Q: The target is a bacterial DUF1249 domain-containing protein: MPRDAHSRRRIAERCWQVYDLISRHFQPAPDFHLEFPEAAELAILSGALQARVVISPQHTLIIHEEYEVREHELVVAFYSYMLLAEGDRVRLRADPLPHHRVDYRGHKLAHFPHHLHDEHGRIQSFSGRLEDFLARAAALIAR

The starting design is a 65-residue minibinder: MLTREERRERRIRRKRRRLEERLLLIDAFKEVLIERNGGKLTEREEEFFDKLYQSVADEMAALEV

Predicted complex (target, then binder):
């Protein structure tokens, strides 16, 4: 680590994408706290990003992504997205852990293993895309 | 094999290397944002990067204790 300049550039481009996506939904969002922890020392993982965004006194967004760079492509190998209310109470959470095959109504998840825990704790289908998580979080906050 | 002091020194060197690599990543990220913005950053964006760099500087200084 860093892998090489190419891998670093791909990760930097993803960091920009994350920054841009957050900024589109939560403007003005002045309190970005980005960290670049090492997700693992294994050769197949190229890095990680943790973003903590204080949207308001009532809501904080936590974005964690782990990356692999393979043959000039960046892959988000793992993620955890959360919208927190006061007292770190989870309002919305999404991850790709393969623990749920069906939503709360018993229907197969459209994009297994991706899933979302809604504000009532119910399992919903989720695309696995950060943009979709942010859109849902923004809609929830606006209610 | 390694003494207690040698293990400590290796840990510090590893942490320093990781912080230096983080600086390179922050540099690359700033370059990407400047490119996407058409050549410059807003005042708010400058403050954002200043905080990222300051965090690394603080961690680096802590290693020298």
């Amino acid at each position: 680590m860093p892998r090489d300049a190419h891998s670093r550039r791909r990760i930097a481009e993803r960091c920009w994408q994350v920054y841009d996506l957050i900024s589109r939904h939560f403007q003005p969002a002045p309190d970005f706290h980005l960290e670049f922890p090492e997700a693992a020392e294994l050769a197949i993982l190229s890095g990680a990003l943790q973003a903590r965004v204080v949207i308001s006194p009532q809501h904080t967004l936590i974005i964690h992504e782990e990356y692999e760079v393979r043959e000039h492509e960046l892959v988000v190998a793992f993620y955890s997205y959360m919208l927190l209310a006061e007292g770190d109470r989870v309002r919305l959470r999404a991850d790709p852990l393969p623990h749920h095959r069906v939503d709360y109504r018993g229907h197969k998840l459209a994009h297994f293993p991706h899933h979302l825990h809604d504000e009532h704790g119910r399992i919903q289908s989720f695309s696995g895309r950060l943009e979709d998580f942010l859109a849902r979080a923004a809609a929830l906050i606006a209610r | 094999m390694l003494t207690r002091e040698e293990r400590r020194e290796r840990r510090i060197r590893r942490k320093r290397r990781r912080l230096e690599e983080r600086l390179l990543l922050i540099d690359a990220f700033k370059e990407v944002l400047i490119e996407r913005n058409g050549g410059k950053l807003t005042e708010r964006e400058e403050e954002f990067f200043d905080k990222l760099y300051q965090s690394v500087a603080d961690e680096m200084a802590a290693l020298e204790v």

Where do they meet?

A: The binder's first helix lies against a target helix bearing Arg8, Ala12, Trp16 and Tyr19, and against target loop residues Phe36 and Glu38. Its second helix reaches a target strand at Phe32 and Leu34. Every effect comes from comparing modelled interfaces, so structures and outcomes alike are computed, not measured.

Q: What does R8K do in the binder's first helix?

A: The binder's Arg8 has no lasting contact with the target. The substitution is predicted to be neutral, and the starting design remains the parent. Lysine keeps the charge and finds no partner either.

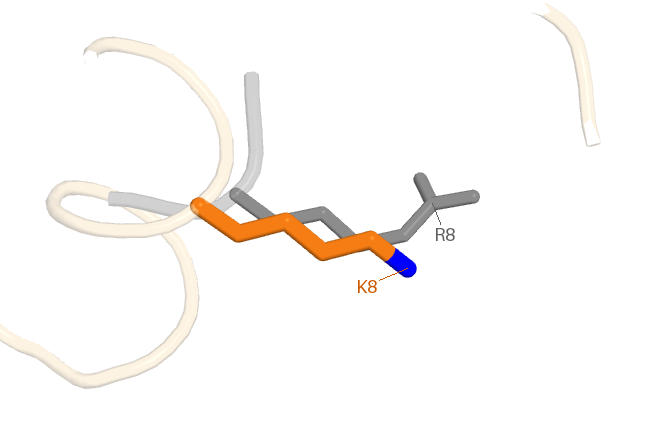
R8K, with the old side chain gray and the new one orange; target residues, blue in other close-ups, are too distant to be drawn. Throughout, dashed lines are the polar contacts of just the one model drawn; the description keeps to bonds found in a majority of the models.

Q: What about K51F, in the second helix?

A: Binder Lys51 only grazes target Asp31. The mutant ranks worse and is dropped. Phenylalanine rests against target Glu41 in a shifted pose, and contacts with target Tyr19, Leu34 and Phe36 are lost. The ring may favor another placement at the expense of this packing.

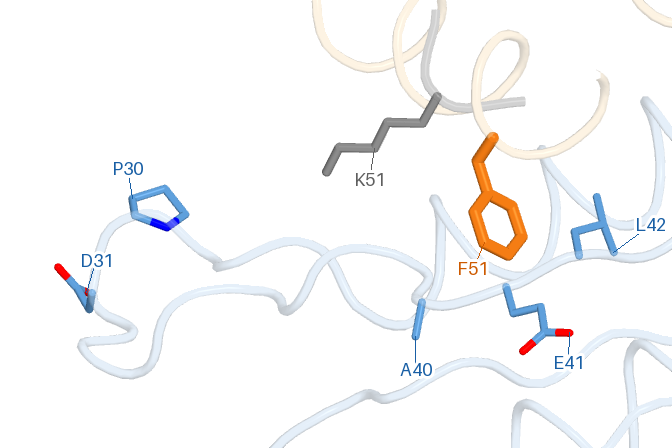
K51F with target Pro30, Asp31, Ala40, Glu41 and Leu42.

Q: And R36I?

A: Binder Arg36 lies against target Trp16. Predicted affinity falls sharply, and the binder can no longer be placed reliably. Perhaps a short, branched side chain cannot stretch along the indole ring as arginine does.

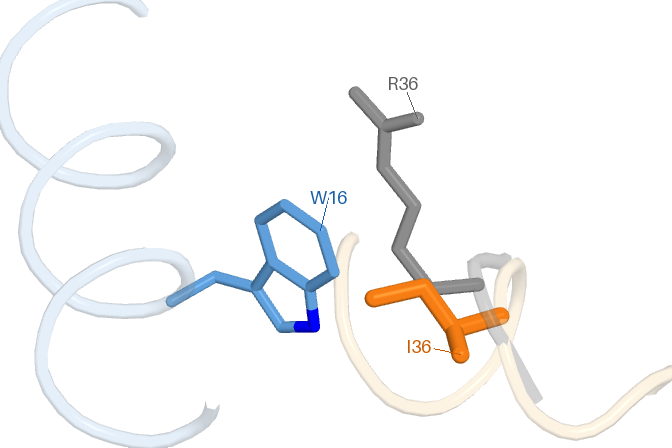
R36I overlaid on the parent's pose, beside target Trp16.

Q: How does K15R/R36Q/R44Q/V65A fare?

A: In the binder, Arg36 touches target Trp16, Arg44 brushes target Ala29 and Pro30, and Lys15 and Val65 lack steady partners. The predicted effect is positive, and this mutant becomes the parent. Arg15 forms a salt bridge with target Glu38, Gln36 stays on Trp16, and Gln44 hydrogen-bonds to the backbone of target Pro28, while Ala65 remains free. The new polar contacts plausibly help, but no substitution can be credited alone.

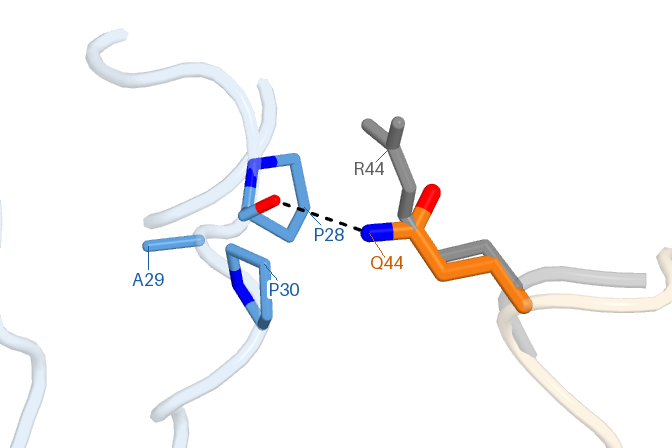
R44Q with target Pro28, Ala29 and Pro30.

Q: What happens with R15V/L33R/F48Y/K51E?

A: In the new parent, Arg15 pairs with target Glu38, Leu33 covers target Trp16 and Tyr19, Phe48 meets target Tyr19, Phe32 and Leu34, and Lys51 hydrogen-bonds to the backbone of target Pro30. The mutant scores below the parent. Arg33 keeps Trp16 and pairs with target Asp20, but the other substituted residues disengage. The pose shifts, rearranging the packing of binder Leu25 and Phe29. Lost polar and hydrophobic contacts may both contribute.

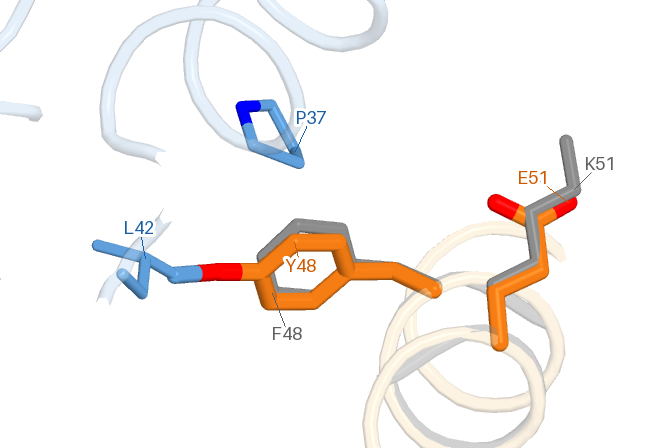
F48Y/K51E with the parent overlaid on the new pose, near target Pro37 and Leu42.

Q: What does R22G do?

A: Binder Arg22 leans on target Phe36 and hydrogen-bonds to its backbone. The substitution is predicted to be strongly deleterious. Glycine hardly reaches Phe36, and packing on target Ala12 and Tyr19 is reduced elsewhere. Besides removing the side chain, glycine probably loosens the helix.

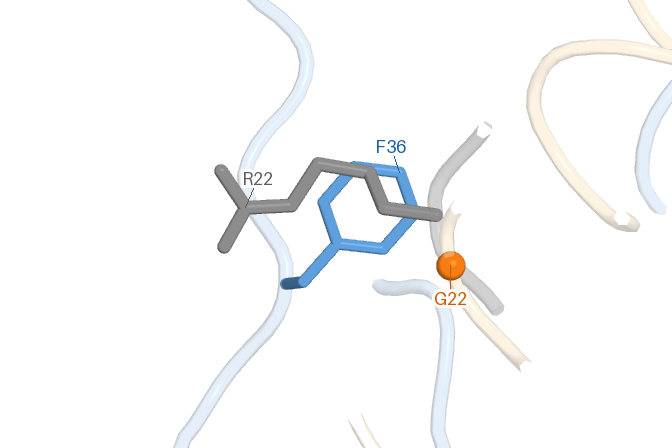
R22G beside target Phe36.

Q: And E21M?

A: Binder Glu21 has no consistent target contact in this parent. The mutant ranks far worse, with no dependable pose. The contacts do not explain why.

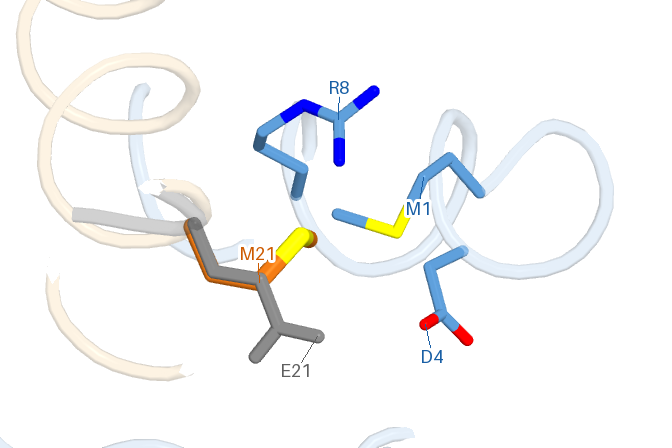
E21M overlaid on the parent's pose, with target Met1, Asp4 and Arg8.

Q: How about S55K?

A: Binder Ser55 lacks a steady partner on the target. Predicted affinity is essentially unchanged, so serine stays. Lysine does lie against target His33 and Glu35, hydrogen-bonding to the former and forming a salt bridge with the latter. The cost of desolvating and ordering a flexible side chain may cancel those gains.

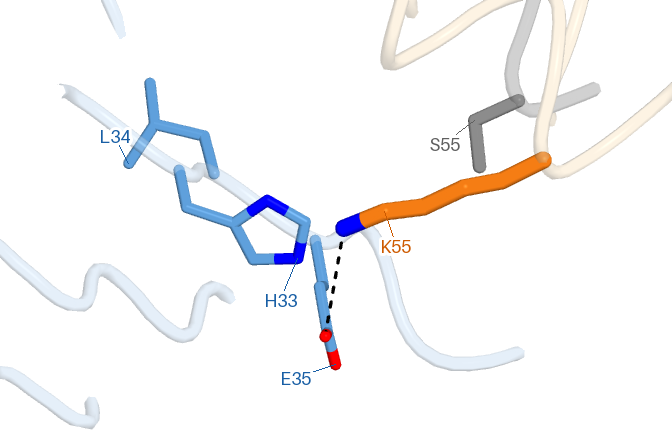
S55K with target His33, Leu34 and Glu35.

Q: What comes of R15K/L25F/Q44R/E45Q?

A: Binder Leu25 nestles among target Arg8, Ile11, Ala12 and Phe36. Binder Arg15 and Gln44 engage target Glu38 and Pro28, respectively, and Glu45 skims target Tyr19. The predicted effect is strongly negative, and no reliable pose emerges. Phenylalanine may be too bulky for leucine's niche, though the other substitutions could share the blame.

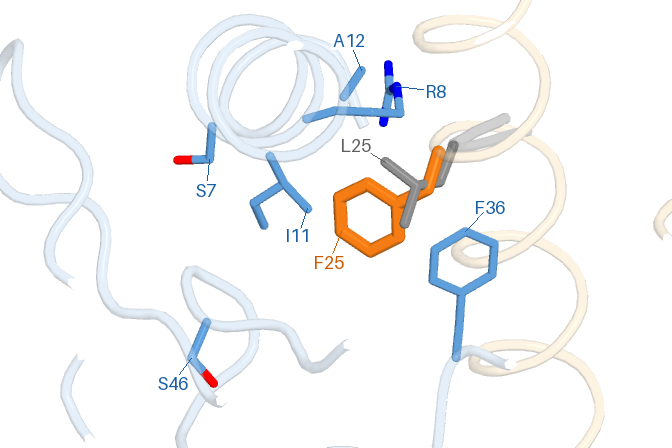
L25F overlaid on the parent's pose, among target residues including Arg8, Ile11, Ala12 and Phe36.

Q: And R18E/E21K/L24F/K51Y?

A: On the binder, Arg18 forms a salt bridge with target Glu38, Leu24 rests on target Arg8, Lys51 bonds to the backbone of target Pro30, and Glu21 has no regular partner. This mutant scores far below the parent, and its placement is uncertain. Repulsion between the new Glu18 and target Glu38 is one plausible cause, but it is not isolated here.

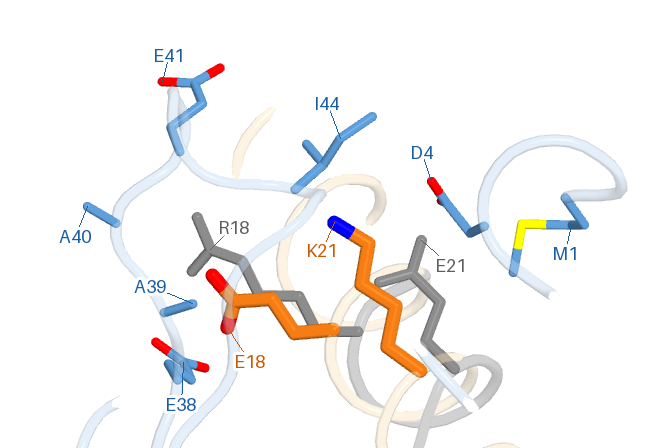
R18E/E21K overlaid on the parent's pose, near target residues including Asp4, Glu38 and Glu41.

Q: What is the effect of E35D?

A: The binder's Glu35 forms a salt bridge with target Arg9. Predicted affinity falls steeply, leaving no trustworthy pose. Aspartate keeps the charge but is a methylene shorter, which suggests that reach matters here.

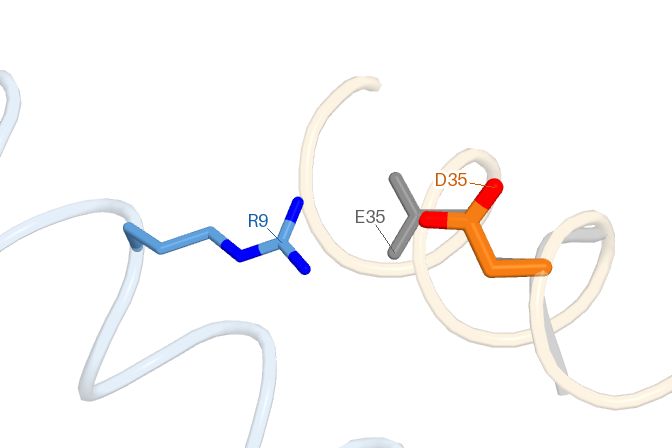
E35D overlaid on the parent's pose, beside target Arg9.

Q: What about V32Y?

A: Binder Val32 fits against Arg9, Ala12, Glu13 and Trp16 on the target helix. The mutant ranks much worse. Tyrosine keeps all those neighbors except Ala12, which binder Leu25 also loses, and new contacts elsewhere with target Ala29 and Asp31 do not compensate. The large ring probably props the helices apart.

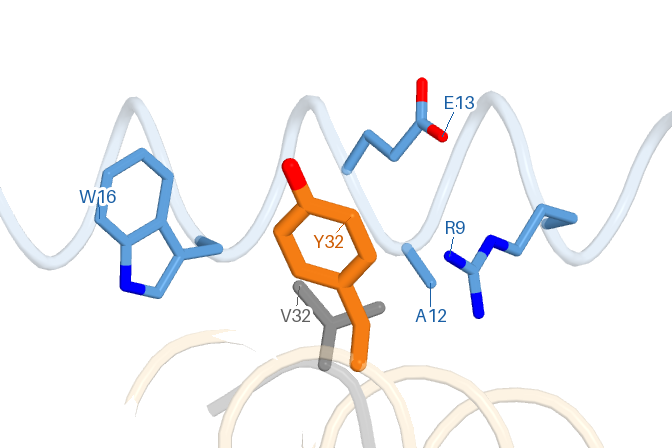
V32Y with target Arg9, Ala12, Glu13 and Trp16.

Q: How does I26T/Q36R/E45G/K51Y do?

A: The binder's Ile26 touches target Phe36, its Gln36 lies on target Trp16, its Glu45 grazes target Tyr19, and its Lys51 bonds to target Pro30. The combination is predicted to be highly deleterious and yields no settled pose. Arg36 is accommodated in the starting design, so suspicion falls more on the others, which reduce hydrophobic surface, put glycine in a helix and remove a lysine.

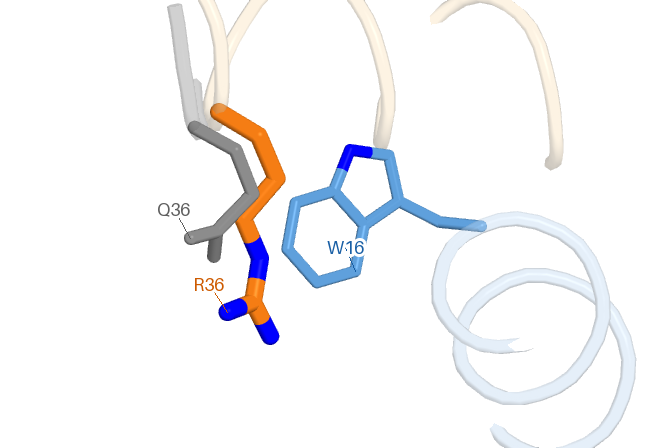
Q36R beside target Trp16.

Q: And L25A?

A: Binder Leu25 spans target Arg8, Ile11, Ala12 and Phe36. The mutant scores far below the parent. The binder shifts, bringing Ala25 against target Glu41, Ile44 and Leu45 and giving up contacts with target Trp16 and Tyr19. Leucine seems to hold the helix in register by filling a space that alanine cannot.

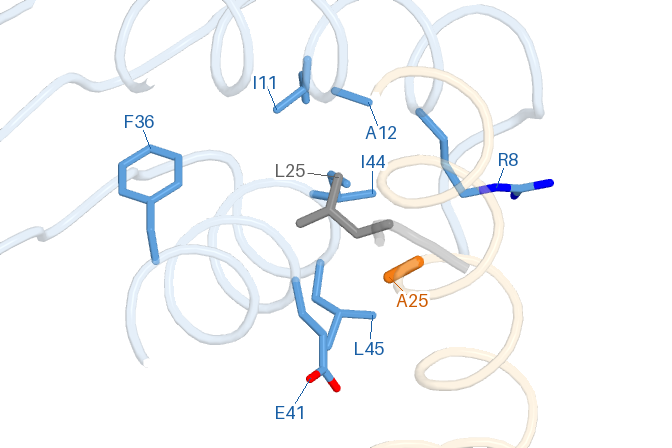
L25A with target Arg8, Ile11, Ala12, Phe36, Glu41, Ile44 and Leu45.

Q: What does L33M do?

A: Binder Leu33 sits against target Trp16 and Tyr19. Predicted affinity rises, and this mutant becomes the parent. Methionine touches the same rings, while binder Phe29 loses contact with Tyr19. A flexible, sulfur-containing chain may fit these aromatics better, although the contacts alone do not account for the gain.

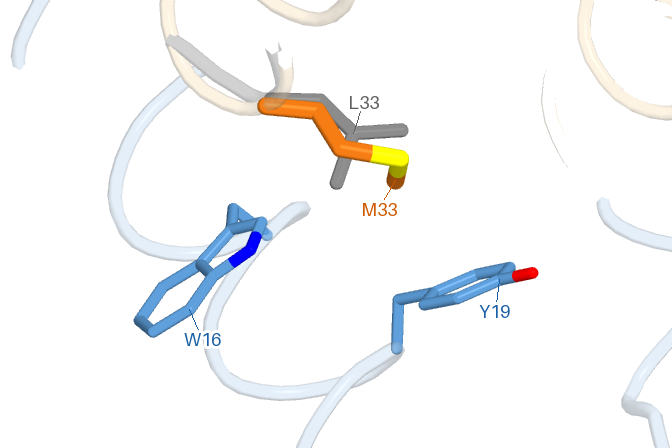
L33M with target Trp16 and Tyr19.

Q: And E59M?

A: Binder Glu59 only just reaches target His33. The mutant ranks about level with the parent and is not kept. Methionine makes no lasting contact, so this position appears peripheral.

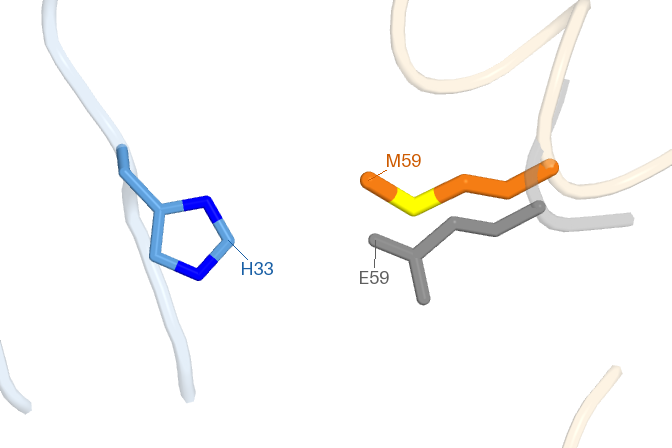
E59M beside target His33.

Q: Which design is best overall?

A: The one carrying K15R/L33M/R36Q/R44Q/V65A, which ranks far better than the start and has a confidently predicted interface: MLTREERRERRIRRRRRRLEERLLLIDAFKEVMIEQNGGKLTEQEEEFFDKLYQSVADEMAALEA

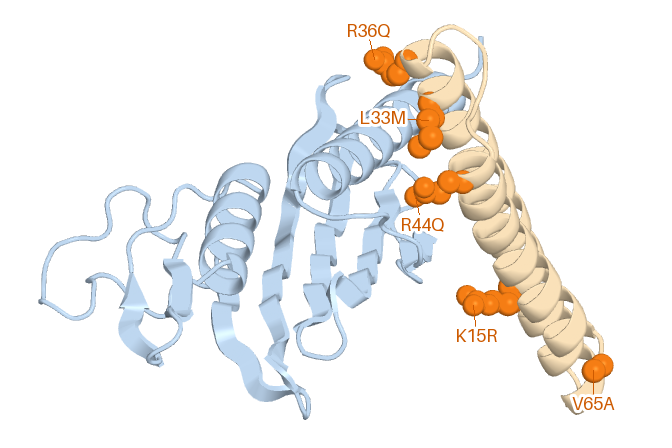
The final complex, with the target pale blue, the binder pale orange and side chains that differ from the start as orange spheres.

Q: What does this target want from a binder?

A: The predictions favor a closely sized hydrophobic face on the binder's first helix, with leucine at 25 and a compact valine at 32 beside target Ala12, and methionine at 33 against target Trp16 and Tyr19. Binder Phe29, Phe48 and Leu52 extend that face to target Phe32, though none is varied alone.

Around this core, they favor long polar side chains on the binder: Glu35 reaching target Arg9, Arg22 bonding to the target backbone, glutamine or arginine at 36 along target Trp16, Lys51 near target Asp31 and, less certainly, Arg18 facing target Glu38. Binder Glu21, which touches target Phe36 in the final model, is also worth keeping.

They disfavor shrinking binder residues 25 or 35, and placing tyrosine at 32, glycine at 22, isoleucine at 36 or an aromatic ring at 51. Extra contacts at the rim, as at position 55, need not raise predicted affinity.